User: The target is uncharacterized protein AF_1993 from Archaeoglobus fulgidus.

Target sequence: NYYYEANYDKELVAYDEGVFNDRVHFTSELLGPGTYRIIAGGTGIVEDIEIIDRSGNVVAKHEDTTNLLYGSSNSFVVRVNYAPPNPGEEYEATIEIYRYVEK

Starting minibinder: SRVRIVIKITADSMEEAYRLLEEILRFAGELARKLGINVWYHLKVEDGRFEIEIWVEAEDPEVAEEFAKRLEQLAREIADQMGVKVEITIEVE

This is the structural model for those sequences.
């Protein structure tokens, strides 16, 4: 993280937030090649973050983290799946995606 | 066919670790373009310890294996030149 902050600017490429009481997901636009920071948050459960290729295939699924430093030599889509902390409980879900670009 | 390469970097400074990481990612991107395949990576960075998970998916398993072999060779060569320790694990899926 320190290296990227010292040598790269961060460009916000996706942001969303909302309040929900059921399972929801966020799906990004197609992101170009590069290195990205993906931050999923809020008061609910982030069940996973999926990386989806141009053809619609899930090529990676991350269940253990909500803050990923991730990248690819090709385009991809990010999908984040959220769930309420308890059945029917209202919760906040947030997503931020930054692209690192050279200064 | 899917091959996953995990490289754990232990260096004397975070700057050395980042330099090695940058070289590995640059080479991985170049090699993937040459072989006509996509490369994906996930980075974990904390307190001078770096773990990078790189993986490729190719219809031809020989292409995926070639990617992994050449990437490992490069990572070890650069790490030796820099005096940085690496642990490399390759998993074929």
């Amino acid at each position: 993280n320190y290296y990227y902050e010292a040598n790269y600017d961060k460009e916000l490429v996706a942001y969303d937030e909302g309040v929900f009481n059921d399972r929801v997901h966020f799906t990004s636009e197609l992101l170009g090649p590069g290195t990205y920071r993906i931050i999923a948050g809020g008061t609910g459960i982030v069940e996973d973050i999926e990386i989806i290729d141009r053809s619609g295939n899930v090529v990676a699924k991350h269940e253990d983290t909500t803050n990923l430093l991730y990248g690819s030599s090709n385009s991809f889509v990010v999908r984040v799946n959220y769930a309420p902390p308890n059945p029917g409980e209202e919760y906040e879900a947030t997503i931020e995606i930054y692209r690192y670009v050279e200064k | 066919s899917r091959v996953r390469i995990v490289i754990k970097i232990t260096a004397d400074s975070m700057e050395e670790a980042y330099r090695l990481l940058e070289e590995i990612l640059r080479f991985a991107g170049e090699l993937a373009r040459k072989l006509g395949i996509n490369v994906w990576y996930h980075l974990k960075v904390e307190d001078g310890r770096f773990e990078i998970e790189i993986w490729v998916e190719a219809e031809d398993p020989e292409v995926a294996e070639e990617f992994a072999k050449r990437l490992e060779q490069l990572a070890r060569e650069i790490a030796d030149q820099m005096g940085v320790k690496v642990e490399i694990t390759i998993e074929v899926e």

Reply: All structures and binding outcomes here are computed predictions, not measurements.

User: Does changing the binder's Gly29 to Leu tighten its hold on the target?

Reply: Seemingly yes, with a large predicted gain. The starting design has no reliable binding pose, whereas Leu29, in the first helix, rests against target Ser73. Its side chain probably fills space that glycine leaves empty. Leu29 carries forward.

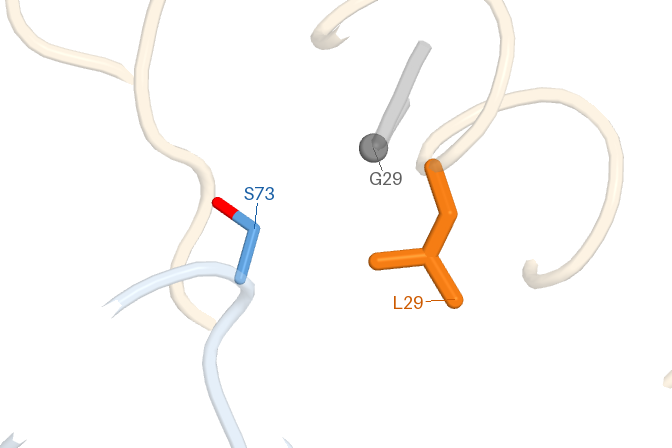
Gly29 to Leu beside target Ser73, with the old residue gray, the new one orange and the target blue. Throughout, dashed lines are the polar contacts of just the one model drawn; only those that persist from model to model count as bonds in the text.

User: Is Leu29 to Phe likely to make the binder stickier?

Reply: No, it is predicted to be far less sticky. The packing against target Ser73 gives way to an uncertain pose, perhaps because the rigid ring is too bulky. Leu29 stays.

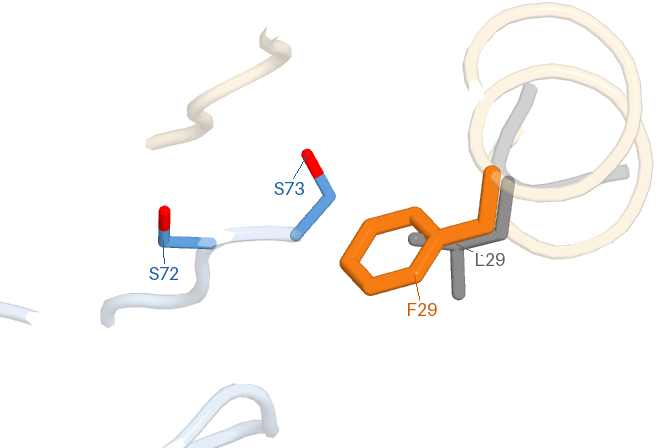
Leu29 to Phe, with target Ser72 and Ser73.

User: Choose one label for Val45 to Gly: beneficial, detrimental, or neutral.

Reply: Neutral, as modelled. Neither residue, in the binder's second strand, keeps steady contact with the target. New contacts elsewhere, including binder Glu22 against target Tyr8, bring no net gain, so Val45 remains.

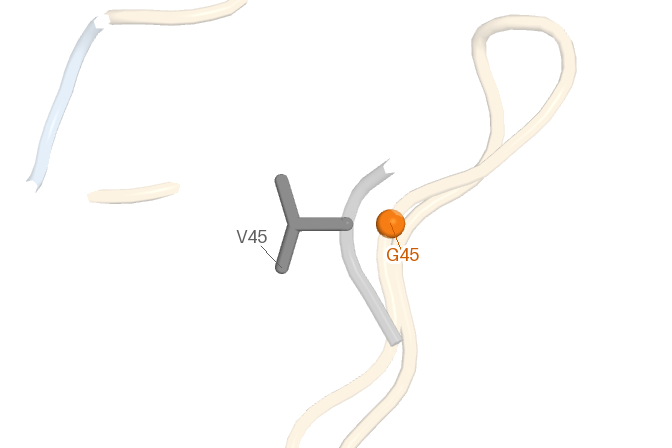
Val45 to Gly, with no target residue close enough to draw.

User: I'm thinking about Leu29 to Asn with Glu46 to Asn. Worth it?

Reply: Probably not; binding is predicted to fall sharply. Asn29 only grazes target Ser73, and binder Tyr41 loses contacts with target Gly34 and Ser72, though others form elsewhere. Binder position 46 has no lasting contact either way, so losing the nonpolar leucine is the likelier cause. Neither change is kept.

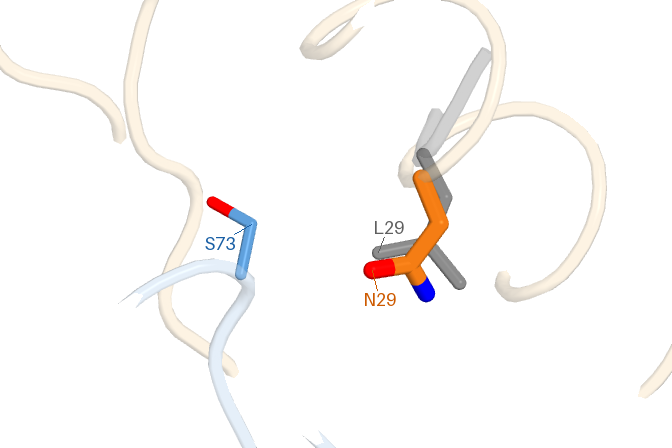
Leu29 to Asn, with target Ser73.

User: Give me a call on Arg2 to Tyr with Val45 to Gln: keep, cut, or indifferent?

Reply: Indifferent; predicted binding is flat. Position 2, in the binder's first strand, loses a faint touch on target Val59, and Gln45 finds no steady partner. Binder Tyr18 gains contacts with target Arg37 and Leu69, while binder His42 leaves target Leu68. The best design so far stands.

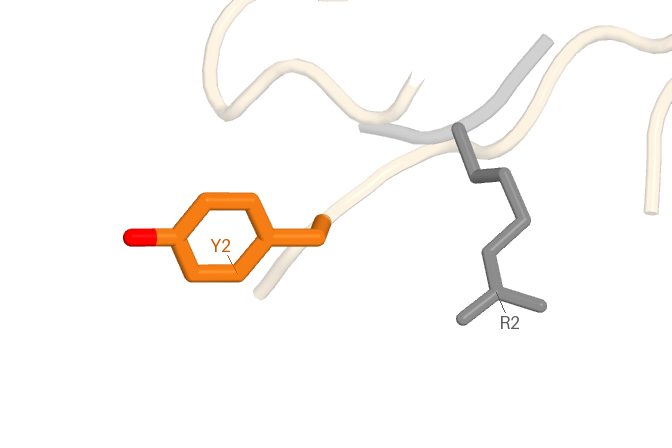
Arg2 to Tyr, with the old binder overlaid on the new pose and no target residue nearby.

User: Does Asn38 to Phe with Val45 to Ile grip more tightly?

Reply: Seemingly yes; predicted binding improves. On the second strand, Phe38 lies against target Asn74 as asparagine did, and Ile45 brushes target Asn1 and Leu69. Binder Trp40 also reaches target Asn74. Added nonpolar surface may help, though the trial cannot separate the changes. Both carry forward.

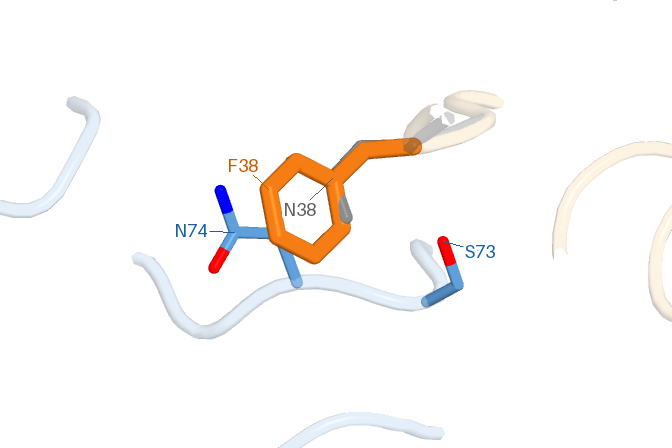
Asn38 to Phe, with target Ser73 and Asn74.

User: Would Phe38 to His with Val39 to Asn make it stickier?

Reply: No, it is predicted to be much less sticky. Binder Phe38 had met target Asn74, and Val39's backbone had hydrogen-bonded to target Ser72 and Ser73; now no dependable pose emerges. Asparagine suits strands less than valine does, which may disturb that pairing. Both changes are dropped.

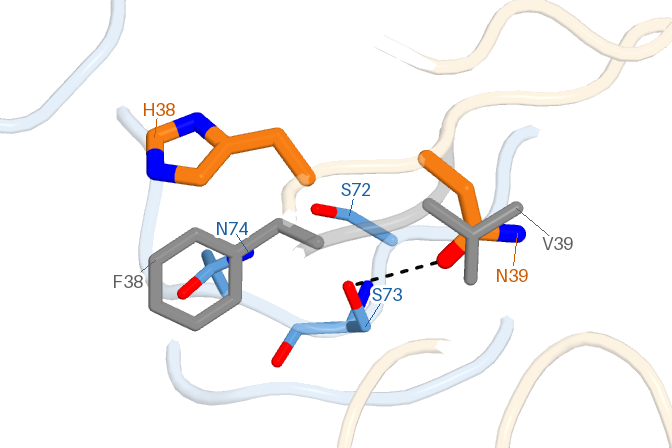
Phe38 to His and Val39 to Asn, with target Ser72, Ser73 and Asn74.

User: Which label fits Val39 to Ile with His42 to Arg?

Reply: Beneficial, by prediction. Ile39 preserves the backbone bonds. Further along that strand, His42 had leaned on target His62, Leu68 and Tyr70. Arg42 still meets the latter two, hydrogen-bonds to His62 and forms a salt bridge with target Asp64. Its reach and positive charge plausibly help, though Ile39 may contribute. Both are kept.

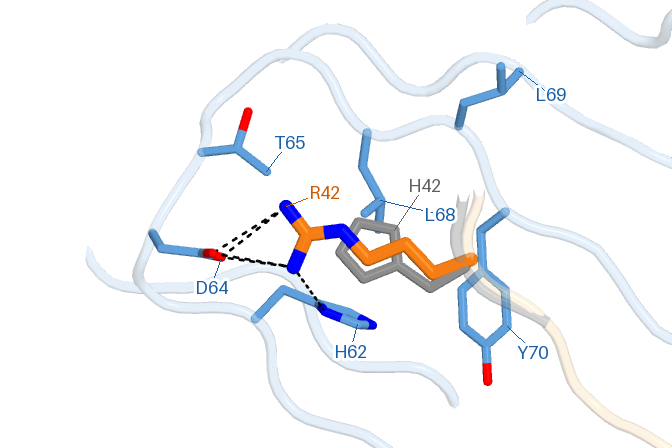
His42 to Arg, with target residues including His62, Asp64, Leu68 and Tyr70.

User: Is Tyr18 to Met worth it?

Reply: Not for binding; little change is expected. From the first helix, methionine covers target Tyr3 and Tyr4 as tyrosine did, suggesting that a ring is not essential here. Tyr18 stays.

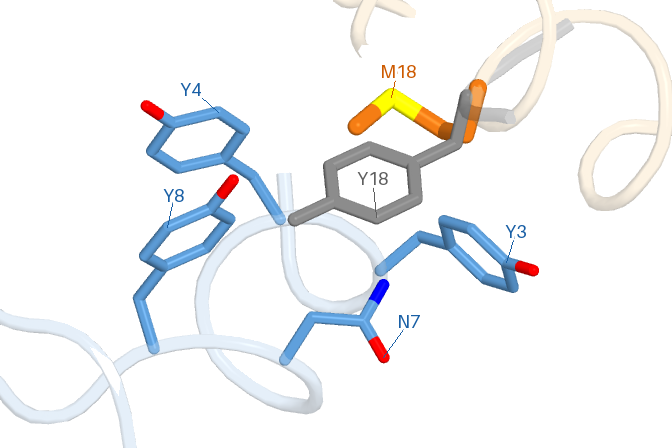
Tyr18 to Met, with target Tyr3, Tyr4, Asn7 and Tyr8.

User: Tyr18 to Trp: keep, cut, or indifferent?

Reply: Indifferent; modelled binding is flat. The larger ring retains target Tyr3 and Tyr4 and also reaches Asn1, but the extra contact brings no evident benefit. It is not adopted.

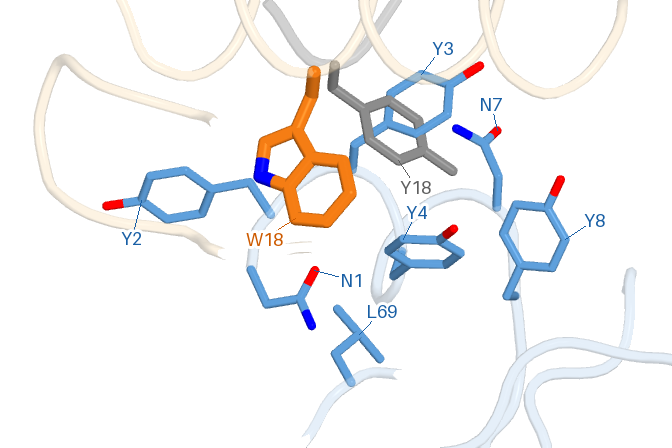
Tyr18 to Trp, with target residues including Asn1, Tyr3 and Tyr4.

User: Does the Trp40 to Tyr variant hold on more tightly?

Reply: Seemingly not; its predicted grip stays similar. Trp40, on the second strand, spreads over target Ile51, Asp53, Val59, Tyr70, Ser72, Asn74 and Phe76. Tyrosine keeps Val59, Tyr70 and Ser72 and hydrogen-bonds to Asn74, which, with new contacts elsewhere, may offset its smaller footprint. Trp40 remains.

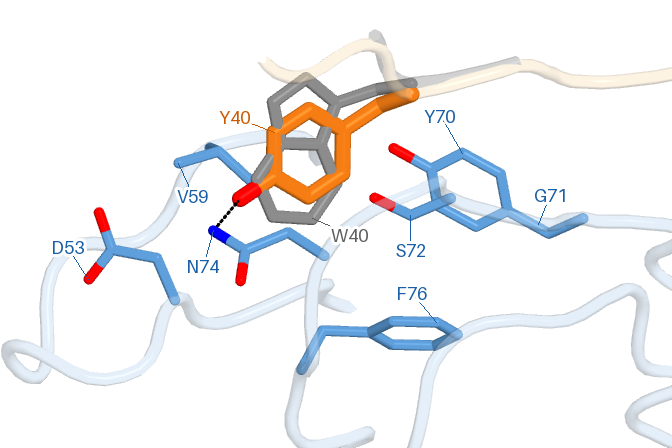
Trp40 to Tyr, with target residues including Val59, Tyr70, Ser72 and Asn74.

User: Is Tyr18 to Phe likely to be stickier?

Reply: Yes, slightly, in the prediction. Phe18 keeps target Tyr3 and Tyr4 and adds Asn7. Without the hydroxyl, the ring may settle a little better against this aromatic patch. Binder Glu57 now sits near the like-charged target Asp53, a possible cost. Phe18 carries forward.

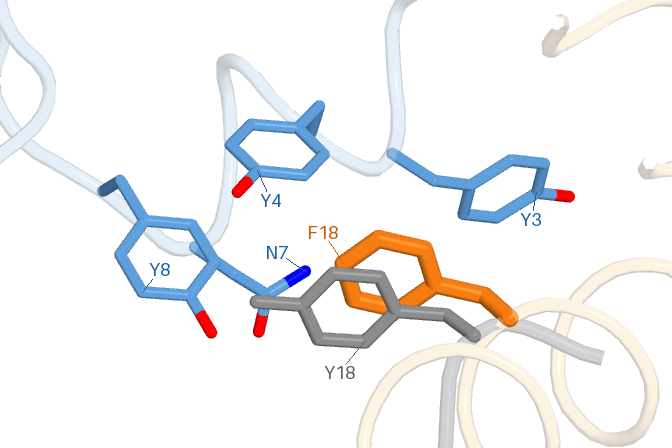
Tyr18 to Phe, with target Tyr3, Tyr4, Asn7 and Tyr8.

User: Choose a label for Phe38 to His, Ile39 to Asn and Leu43 to Phe together.

Reply: Detrimental, with a large predicted loss and no trustworthy pose. Binder Leu43 had nestled against target Tyr4 and paired backbones with Leu69. Phenylalanine might crowd that spot, but His38 and Asn39 already fared badly without it. None is kept.

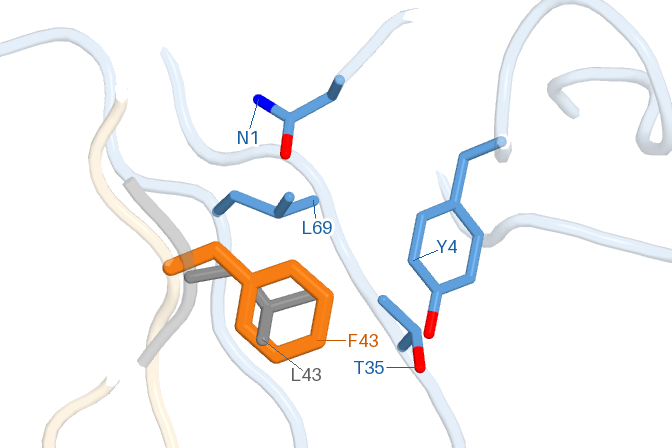
Leu43 to Phe, with target Asn1, Tyr4, Thr35 and Leu69.

User: How about Ile39 to Gln with Tyr41 to Arg? Worth it?

Reply: Probably not; predicted binding drops steeply and the pose becomes uncertain. Binder Tyr41 had hydrogen-bonded to target Gly34 and Thr35 and paired backbones with Gly71. Losing its ring along with the strand-favoring Ile39 may undermine the pairing. Both changes are discarded.

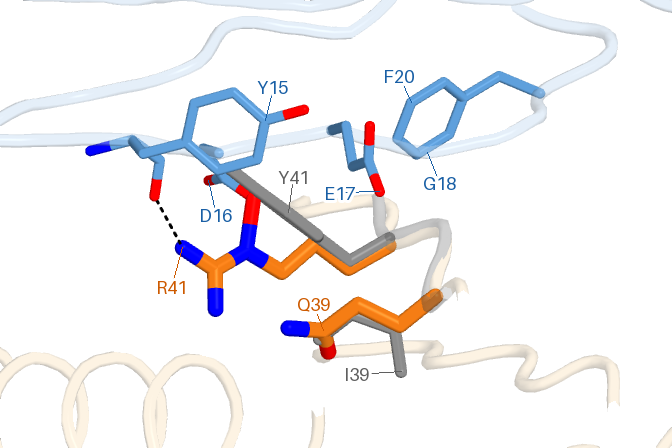
Ile39 to Gln and Tyr41 to Arg, with the old binder overlaid on the new pose near target Tyr15, Asp16, Glu17 and Phe20.

User: What is your call on Leu25 to Tyr, Trp40 to Ser and Tyr41 to Thr?

Reply: Cut; predicted binding worsens greatly, with no convincing pose. Leu25, in the binder's first helix, had only skimmed target Thr35, while Trp40 and Tyr41 had covered much of the surface around target Tyr70 to Ser72. Shrinking both probably removes too much packing, though Tyr25 could also interfere.

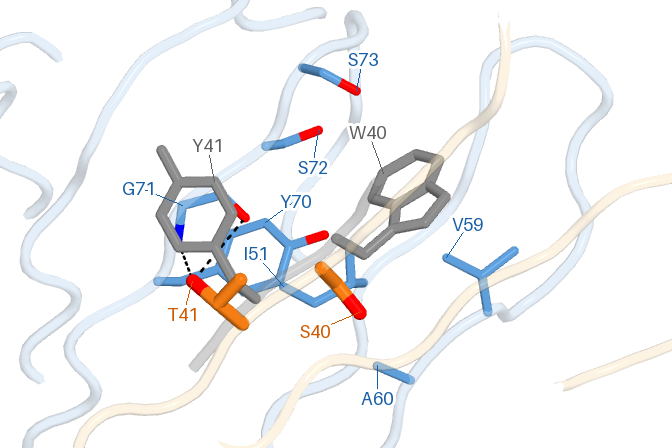
Trp40 to Ser and Tyr41 to Thr, with target residues including Val59, Tyr70, Gly71 and Ser72.

User: Do Met14 to Pro, Trp40 to Arg and Leu43 to Ile tighten the grip?

Reply: Seemingly yes; computed binding improves. Pro14, in the first helix, retains target Tyr3, and Ile43 retains target Tyr4 and Leu69. Arg40 covers less than tryptophan but lies along target Val59 and Tyr70, hydrogen-bonding to the latter. Binder Ile45 gains target Tyr3 while some other contacts disappear, so the contacts do not clearly explain the gain. All three carry forward.

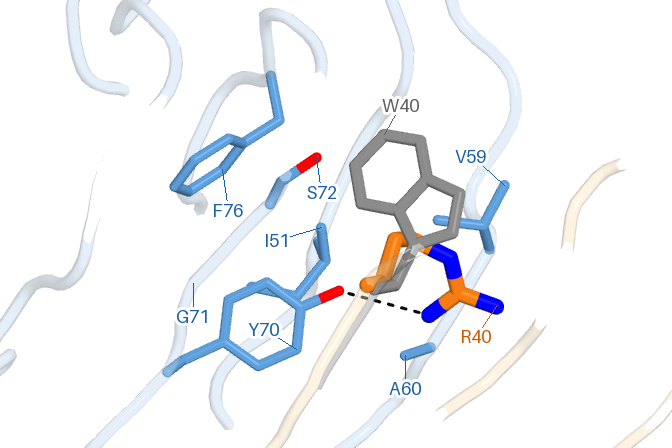
Trp40 to Arg, with target residues including Ile51, Val59, Tyr70 and Phe76.

User: Is Tyr41 to Gln with Arg42 to Asp likely to be stickier?

Reply: No, it is predicted to be far less sticky, with no reliable pose. Gln41 lacks the ring that lay against target Thr35, and Asp42 puts a negative charge where arginine had paired with target Asp64. Either could be responsible, and neither is kept.

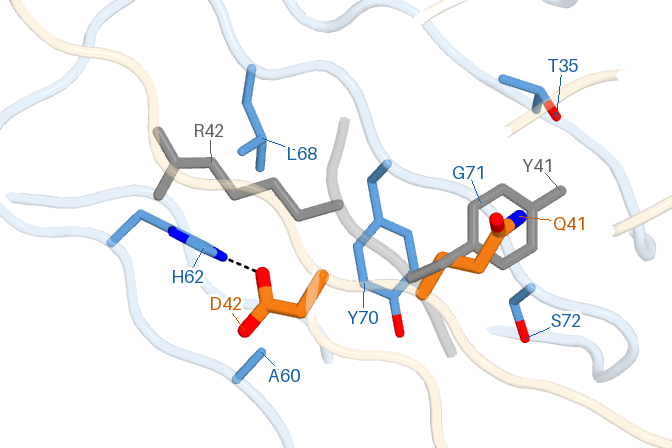
Tyr41 to Gln and Arg42 to Asp, with target residues including Thr35, His62, Leu68 and Gly71.

User: Which design is best overall, and what does this target want?

Reply: The best carries Pro14, Phe18, Leu29, Phe38, Ile39, Arg40, Arg42, Ile43 and Ile45, and is predicted to bind far better than the start.

Its sequence: SRVRIVIKITADSPEEAFRLLEEILRFALELARKLGIFIRYRIKIEDGRFEIEIWVEAEDPEVAEEFAKRLEQLAREIADQMGVKVEITIEVE

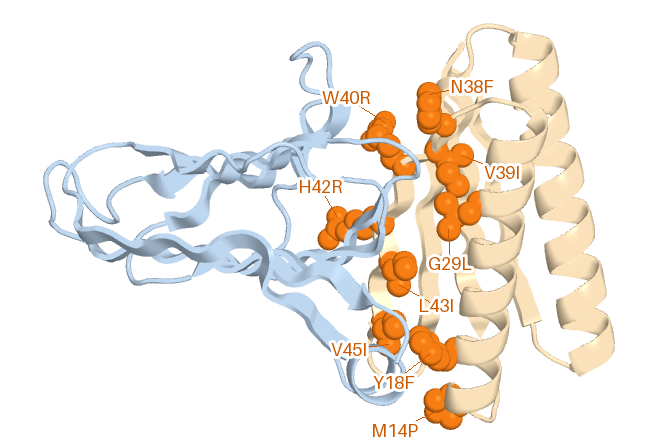
The final complex, with the target pale blue, the binder pale orange and side chains differing from the start as orange spheres.

The predictions favor a binder strand whose positions 39, 41 and 43 pair backbones with target Ser73, Gly71 and Leu69. They favor branched nonpolar residues at 39 and 43, tyrosine at 41, and arginine at 42, which joins binder Lys44 in pairing with target Asp64. Binder position 40 accepts an aromatic ring or arginine across target Val59 and Tyr70, while nonpolar Phe38 and Ile45 flank the paired stretch.

On the binder's helix, they favor leucine at 29 against target Ser73 and, narrowly, phenylalanine at 18 against target Tyr3 and Tyr4. They disfavor glycine, phenylalanine and asparagine at binder position 29. Polar residues at 39, replacements for Tyr41, histidine at 38, serine at 40 and aspartate at 42 also look risky, although each appears only alongside other changes.